Reading a nanobody interface on a CBS domain protein

The target is a CBS domain-containing protein from Actinomycetes, possibly just one domain of a longer chain. The site is mostly loops, bordered by a helix and a short piece of strand. The binder is a nanobody of 125 residues.

Target sequence: MRARDLAVPFPTITVATSVLEAARLLAGHNLPGLIVVDAAGCPVTVLPGTQVLRLVIPGYCREDPTLARMIDEPSADMFLRGAEGRTVADLLPSERPEPPVVAPEATVLEVAAVMAQKRSPLVAVAPPRRPMVGGITLDALLDRMLAA

Starting nanobody: QVQLVESGGGSVQAGGSLRLSCAASGYTDSIYTMGWFRQAPGKEREGVAALLTGRDFKYYADSVKGRFTVSLDNAKNTVYLQMNSLKPEDTALYYCAASEVNVLALSDPGVIYYWGQGTQVTVSA

Here is the predicted structure of the unmutated complex.
């Protein structure tokens, strides 16, 4: 079994996608993360859901999580205002390691190794420098490995 | 080449409903994302709703969520926008859009390869 056999269509975004839209896609589809592509559809990186979360919460809550106790449910719009006007590009570090991408011919073990090494719950499947074929989630990978 | 033809626009009172259709023709095998954008006079074009053609993934702008529904008839290569509870601020020229890039996002129209000519929706108070 190869990565192409596990890959499924997976929603993507770009670096120009707004942080609010990215967060709503993540939450609205219960995704483990988001795959970022360039204008040609080639994978740039994968953002675990916690990376997107860092931009939508106030900075003081990231420094001291107990301050979040002061924020109630009706104040959810205040969180989203902190993300207004920001893009996915603002989440990305200036220097990025190679994205968690595997070739369509990658073995199941190779996919698992990339997820573990990159600490990513999701990998993009794409030929080198080519448009994404699909994504593989950690859940899908484990289901296949444990069924053997 | 892909051609997109919109229909179903018109005038309606506030609170009313309209259903827009967009038929895609030509070489459609490489279209992964379809959706709707709109532009009011003097404003920038904004995304309304989009879906992936291969799976049940959909996205809506906050301003229309709960009121609008996007759907796809794969057999007819036609995307629909059901617009309910229409408001005067929904008045705009509505464009069908399609992309060869698998992007489900409304805030970056730069990955849209094909646009329809638009259909006018006017909602009176």
């Amino acid at each position: 079994m190869r990565a192409r056999d596990l890959a499924v269509p997976f929603p993507t975004i770009t670096v120009a996608t707004s942080v609010l839209e990215a967060a709503r896609l993540l939450a609205g589809h219960n995704l483990p993360g988001l795959i970022v592509v360039d204008a040609a559809g080639c994978p740039v990186t994968v953002l675990p859901g916690t990376q997107v979360l860092r931009l939508v919460i106030p900075g003081y809550c990231r420094e001291d999580p107990t301050l979040a106790r002061m924020i109630d449910e009706p104040s959810a719009d205040m969180f989203l205002r902190g993300a207004e006007g920001r893009t996915v590009a603002d989440l990305l570090p200036s220097e990025r390691p190679e994205p968690p991408v595997v070739a369509p011919e990658a073995t199941v073990l190779e996919v698992a190794a990339v997820m573990a090494q990159k600490r990513s719950p999701l990998v993009a499947v794409a030929p080198p420098r080519r448009p994404m074929v699909g994504g593989i989630t950690l859940d899908a990978l484990l289901d296949r490995m444990l069924a053997a | 080449q892909v051609q997109l033809v919109e229909s179903g626009g018109g005038s309606v009172q506030a609170g009313g409903s309209l259903r827009l259709s967009c038929a895609a023709s030509g070489y459609t095998d490489s279209i992964y994302t379809m959706g709707w954008f709109r532009q009011a006079p003097g404003k920038e074009r904004e995304g309304v709703a989009a879906l992936l053609t291969g799976r049940d993934f959909k996205y809506y702008a906050d301003s229309v969520k709960g009121r609008f529904t996007v759907s796809l008839d794969n057999a007819k290569n036609t995307v629909y926008l059901q617009m309910n509870s229409l408001k005067p601020e929904d008045t705009a020229l509505y464009y069908c859009a399609a992309s060869e890039v698998n992007v489900l996002a409304l805030s970056d129209p730069g990955v849209i390869y094909y646009w329809g000519q638009g259909t006018q929706v006017t909602v009176s108070a």

On the target, the site takes in a loop from P9 to T17, helix residues E21, L25 and H29, nearby L31, a loop from D38 to G41, and M132 through G134. The nanobody approaches with CDR2 and CDR3, and is numbered sequentially, not by an antibody scheme. All structures and outcomes here are computed, and none has been tested experimentally. Each mutant carries swaps in the binder and is compared with the parent sequence, meaning the best design up to that point.

For N102T/A105Y/D108M/Y113I, the model expects binding to fall sharply. In the parent's CDR3, N102 hydrogen bonds with target F10 and T12, D108 with target T14, and Y113 with the backbone of target A39, while A105 only grazes the site. The mutant has no reliable docked structure. Lost polar contacts or tyrosine's bulk at 105 could be responsible.

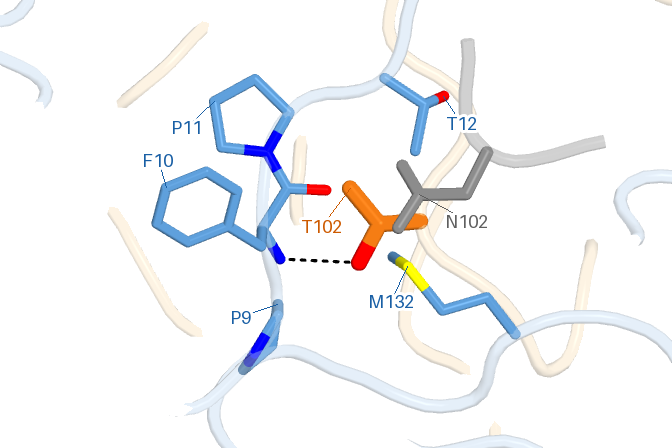
N102T beside target P9 through T12 and M132, with the old side chain gray, the new one orange and target residues blue. These views use one predicted model apiece and draw its polar contacts as dashes; a bond that most other predictions lack is treated as absent in the text.

V101G/S107G puts predicted binding far below the parent's. Binder V101 rests against target A40 and G41, and binder S107 hydrogen bonds with target E21 and the S18 backbone. Glycines remove both side chains and may loosen CDR3. The model cannot place this mutant with confidence.

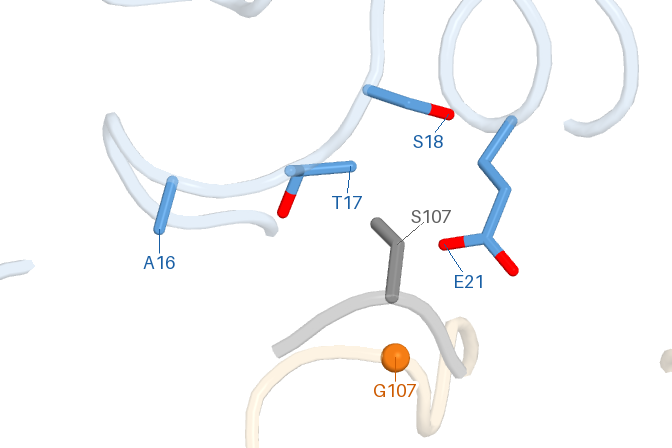
S107G near target A16, T17, S18 and E21.

The predicted effect of Y113W on binding is a large reduction. Tryptophan lacks the hydroxyl with which binder Y113 reaches the backbone of target A39, and no dependable complex emerges. That bond may matter in this parent.

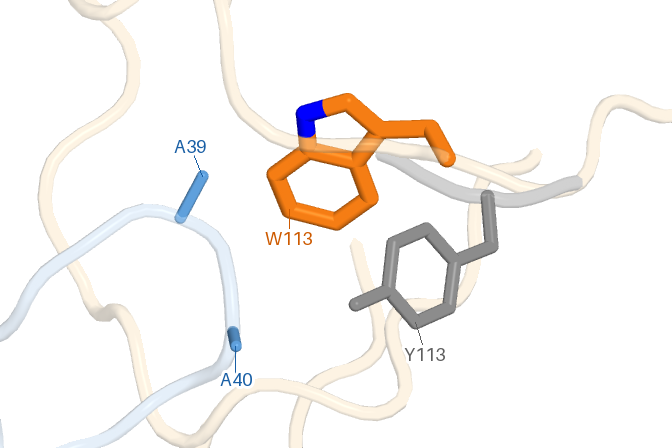
Y113W next to target A39 and A40.

R55G/V101L/N102Y/I112E has a clear modelled consequence for complex formation: a gain. Binder Y102 keeps the main-chain bonds with target T12, trades the bond to F10 for one to the V133 backbone, and lies against P9, T12, M132 and V133. A long aromatic side chain with a polar tip plausibly bridges these two target segments.

Meanwhile, binder G55 gives up arginine's hold on target V8 and P9, binder L101 only skims target A39 through G41, and position 112 makes no lasting contact before or after. Binder L52 spreads onto target P9 and F10, while binder V111 and Y113 let go of target A39. Credit cannot yet be divided, and all four swaps pass into the new parent sequence.

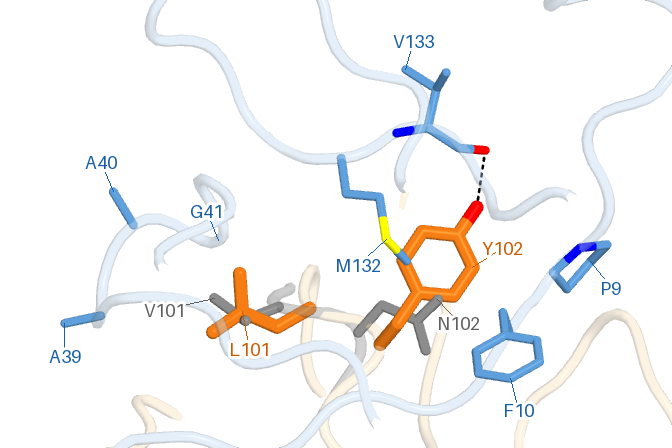
N102Y and V101L among target P9, F10, A39 through G41, M132 and V133.

With F57M/S107G, the model expects binding to drop steeply. Binder F57, in CDR2, covers target P11, H29 and L31, and binder S107 still bonds with target S18 and E21. The mutant alters both attachments at once and yields no trustworthy structure of the complex.

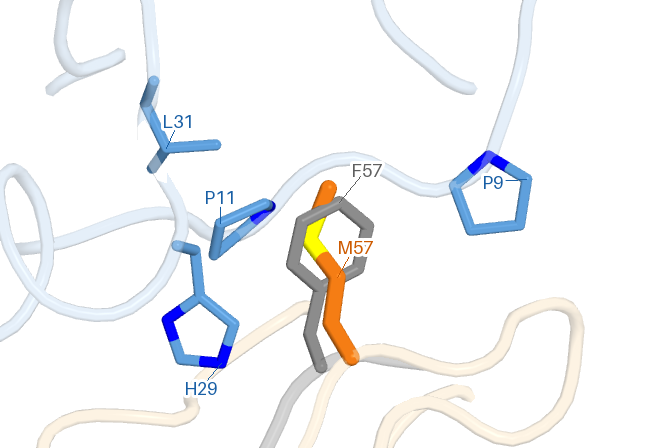
F57M facing target P9, P11, H29 and L31.

Y102I/L104F/L106F/D108G leaves predicted binding far weaker than the parent's, with its placement uncertain. These swaps remove the tyrosine that reaches target V133 and the aspartate that bonds with target T14. They also put rings where binder L104 meets target P11 and L25 and where the backbone of binder L106 meets target E21. Either lost bonds or crowding could contribute.

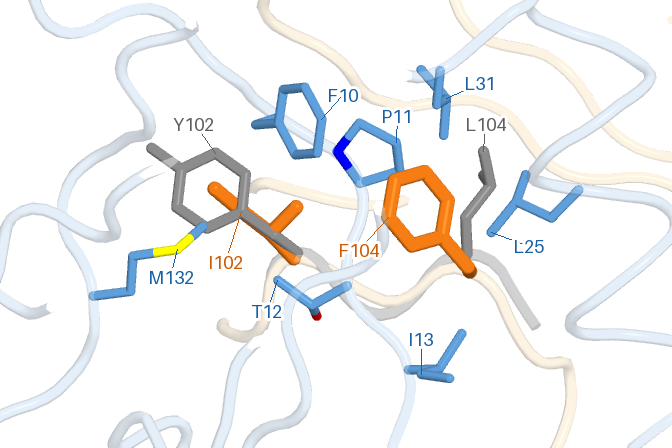
Y102I and L104F laid onto the earlier design's pose, near target F10 through I13, L25, L31 and M132.

Judged against the parent, the computed effect of F57R/Y59N/A105F/V111T is a severe reduction in binding. Binder F57 loses its ring, as does Y59, which leans on target E21, R24 and L25. Binder A105 grows where it already touches target T17 and E21, while V111 has little contact to lose. No convincing complex forms in the model, perhaps because polar residues suit the target's helix face poorly.

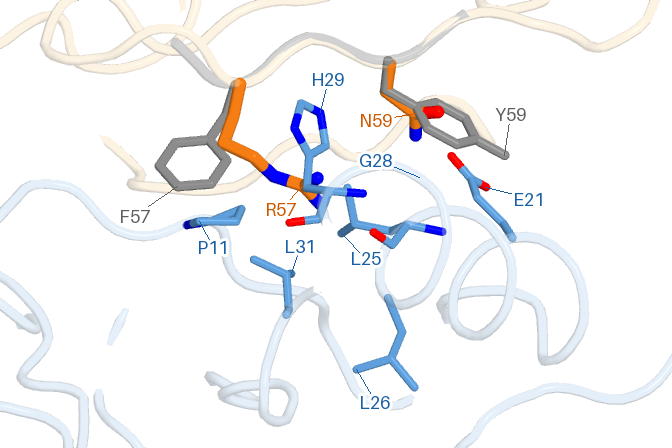
F57R and Y59N laid onto the earlier design's pose, beside target P11, E21, L25, H29 and L31.

Taken alone, F57M means a large predicted loss in complex formation. Methionine is hydrophobic too, but more flexible than the ring that covers target P11, H29 and L31. This parent seems unable to absorb the difference, though without a reliable docked structure the cause stays uncertain.

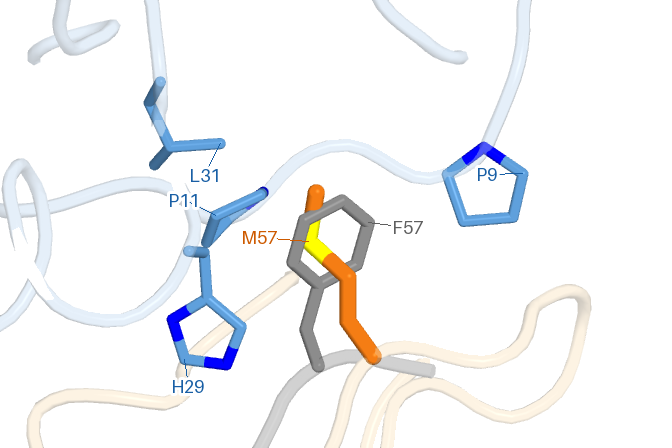
F57M with target P9, P11, H29 and L31.

For S107G alone, the model again expects a steep fall in binding and finds no settled placement. Glycine could keep a main-chain bond with target E21, but it has no hydroxyl. The serine's side-chain bonding around target S18 and E21 appears important in this parent.

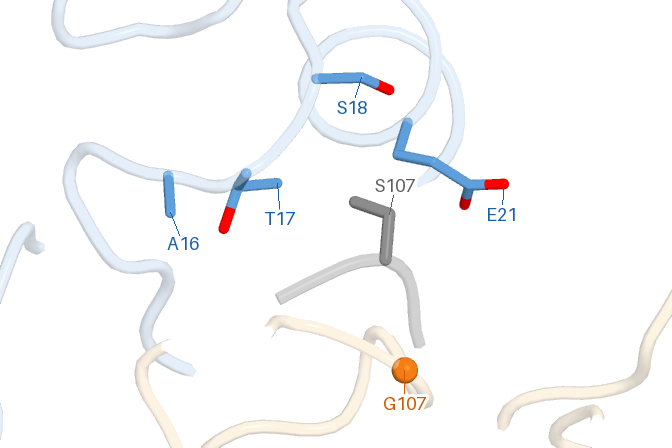
S107G alongside target A16 through S18 and E21.

Y102D/L104G sends predicted binding far down relative to the parent. Aspartate is much shorter than the tyrosine reaching target M132 and V133, and glycine removes the leucine covering target P11 and L25. The complex is no longer modelled reliably, as might follow from stripping so much nonpolar surface.

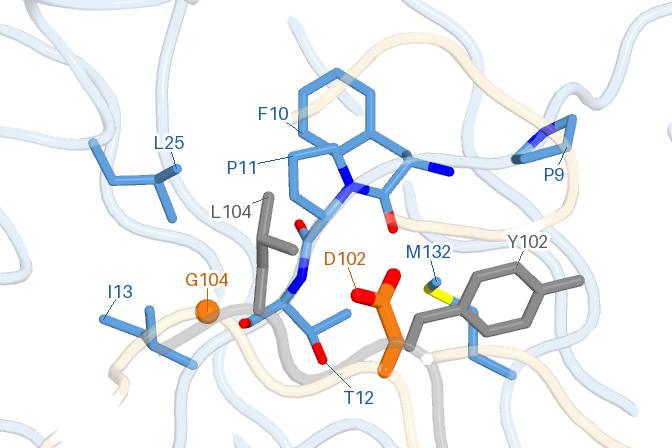
Y102D and L104G laid onto the earlier design's pose, near target P9 through I13, L25 and M132.

The expected effect of Y102N, which restores the starting residue, is a large reduction in binding. This mutant still docks. Binder N102 keeps its contacts with target T12 but loses P9, M132 and V133. Binder V103 also stops packing against target T14, and binder S107 loses its bond to target S18. This isolates the tyrosine's value, and suggests that main-chain pairing alone cannot replace its reach.

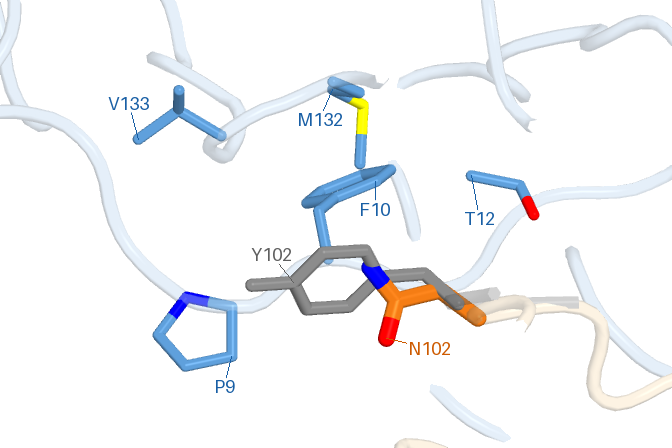
Y102N amid target P9, F10, T12, M132 and V133.

For F57S/Y102F/L104M/L106V, the predicted consequence for complex formation is a heavy loss. Serine offers target P11, H29 and L31 little cover, and phenylalanine lacks the hydroxyl for target V133. The binder leucines that meet target P11, L25 and E21 change shape too. With no credible complex to inspect, the hydroxyl's share is unknown.

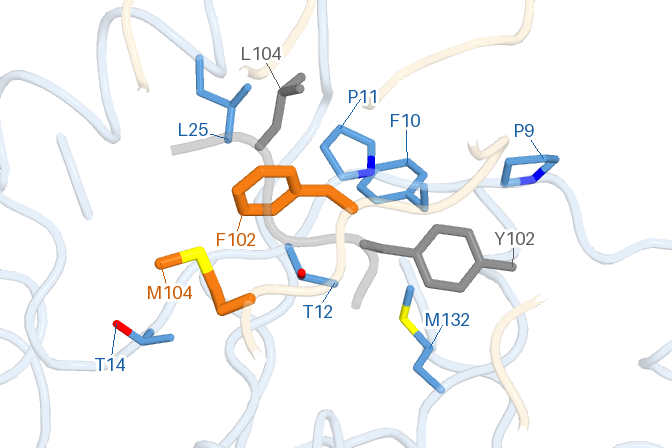
Y102F and L104M near target P9 through T12, T14, L25 and M132.

With L52F/G54D/G55K/V103L, the model expects binding to decline greatly and cannot settle on an arrangement. Binder L52 lies along target P9 through P11, both glycines brush target P9, and binder V103 contacts target T12 and T14. Every swap adds bulk, so crowding along this target loop is a reasonable guess.

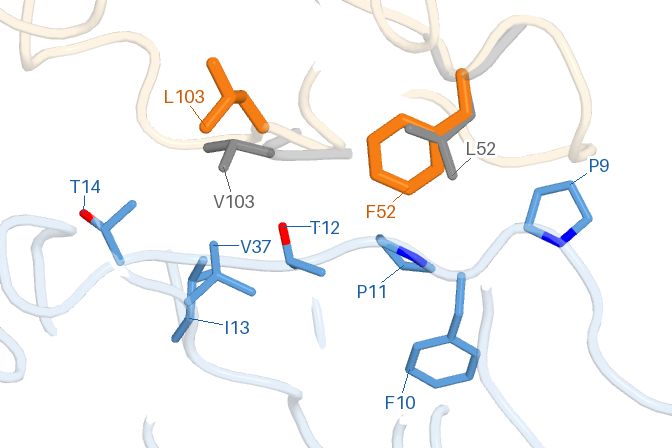
L52F and V103L laid onto the earlier design's pose, along target P9 through T14 and V37.

F57M/Y113W lifts predicted binding above the parent's. Binder M57 covers target P11, H29 and L31 as phenylalanine did, and position 113 has no persistent contact with either residue. Binder Y102 now packs against target F10 and P11 instead of T12, and binder L104 gains target H29. Binder Y59 leaves target E21, and the salt bridge from binder D62 to target R24 disappears.

Each swap fared badly alone, Y113W in a parent where the tyrosine still bonded with target A39. The contacts do not explain why tryptophan now rescues methionine, but the effects evidently depend on context. Both swaps enter the parent sequence.

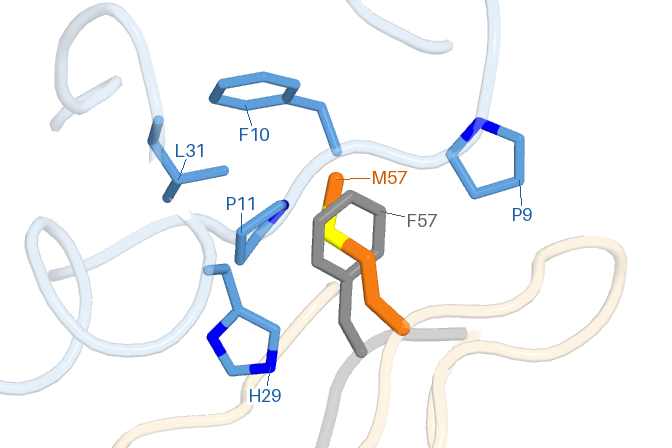
F57M against target P9 through P11, H29 and L31.

The modelled effect of L52W/Y102H/L106P/D108N on binding is a large reduction, with no dependable complex. Tryptophan enlarges the residue on target P9 through P11, and histidine shortens the reach toward target V133. Proline removes a backbone NH near target E21, and asparagine neutralizes the aspartate now bonded to target T14 and T17. Any of these could be costly.

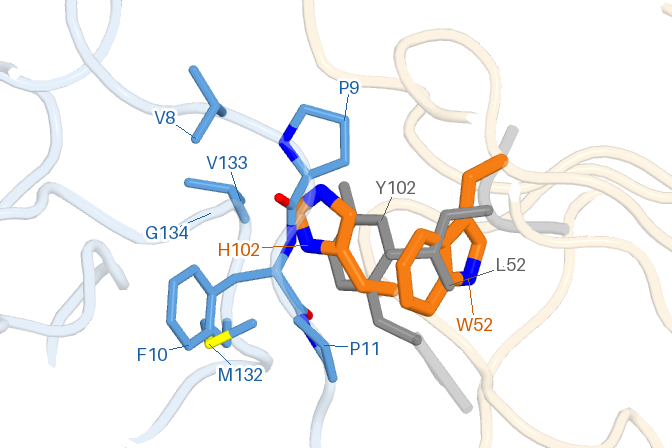
Y102H and L52W around target V8 through P11 and M132 through G134.

On this parent, S107G makes essentially no difference to predicted complex formation. Glycine keeps the main-chain bond with target E21 and loses the side-chain one. Binder S107 here already lacks its earlier bond to target S18, which may be why its hydroxyl has become dispensable. The parent keeps serine.

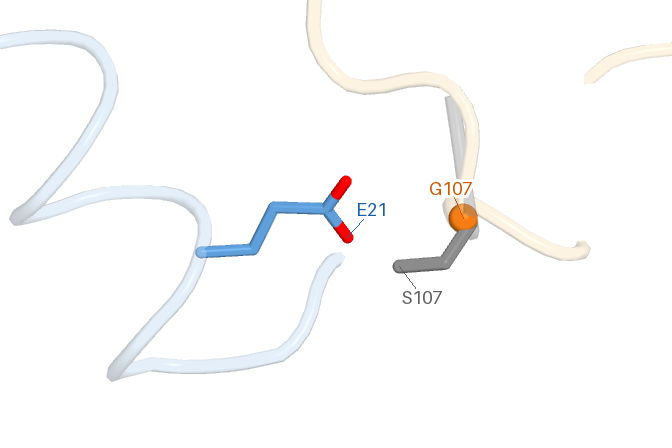
S107G beside target E21.

For Y32N, the model expects binding to rise. Binder Y32, in CDR1, only grazes target M132, and asparagine makes no steady contact, so the contacts leave the gain unexplained. The swap joins the parent sequence.

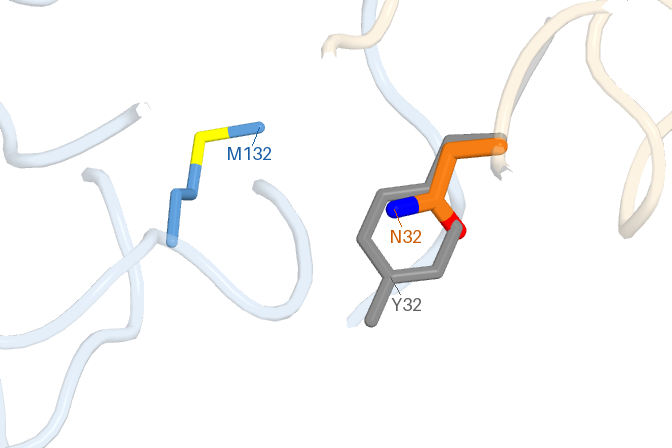
Y32N near target M132.

G54R/Y102R takes predicted binding far below the parent's, although the mutant docks. Binder R54 packs against target P9. Binder R102 retains target F10 and the T12 bonds, and hydrogen bonds with the M132 and V133 backbones, but no longer packs against P9, P11 or M132. Binder L52 also loses target P9 and F10. Polar bonds seem a poor substitute for that packing, though neither swap is isolated.

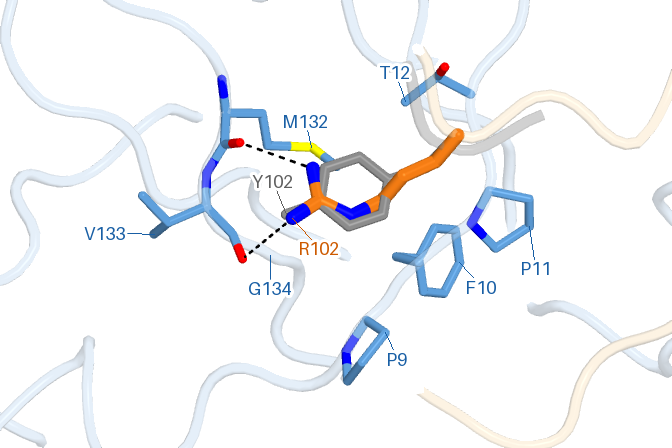
Y102R among target P9 through T12 and M132 through G134.

The best design overall carries Y32N/R55G/F57M/V101L/N102Y/I112E/Y113W. Its interface is modelled with confidence, and its predicted binding is far better than the starting nanobody's.

Final nanobody: QVQLVESGGGSVQAGGSLRLSCAASGYTDSINTMGWFRQAPGKEREGVAALLTGGDMKYYADSVKGRFTVSLDNAKNTVYLQMNSLKPEDTALYYCAASELYVLALSDPGVEWYWGQGTQVTVSA

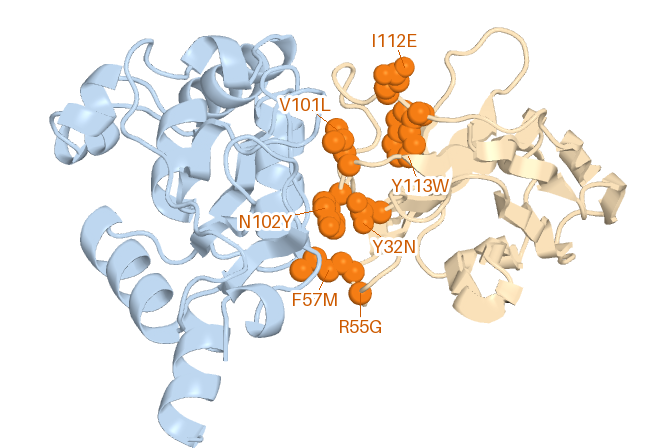
The whole final complex, with the target pale blue, the binder pale orange and side chains that differ from the start as orange spheres.

The predictions favor a binder that covers target P9 through P11 while pairing its main chain with target T12. Tyrosine at binder 102 has the clearest support, combining that packing with a bond to target V133. Around it, the favored design has medium-sized hydrophobic residues: L52 on the same target loop, L104 on target P11, L25 and H29, and M57 on target P11, H29 and L31, with methionine favored only alongside W113.

At the edges, binder D108 supplies polar partners for target T14 and T17, and binder P109 rests on target A16. The backbones of binder L106 and S107 bond with target E21, next to the small A105, and that of binder K58 bonds with target H29.

The predictions argue against replacing binder Y102 and, less firmly because those swaps came in groups, against enlarging 52, 54 or 105, changing L104 or D108, or making 57 polar. They also favor retesting a swap whenever the parent changes, as binder positions 57, 107 and 113 show.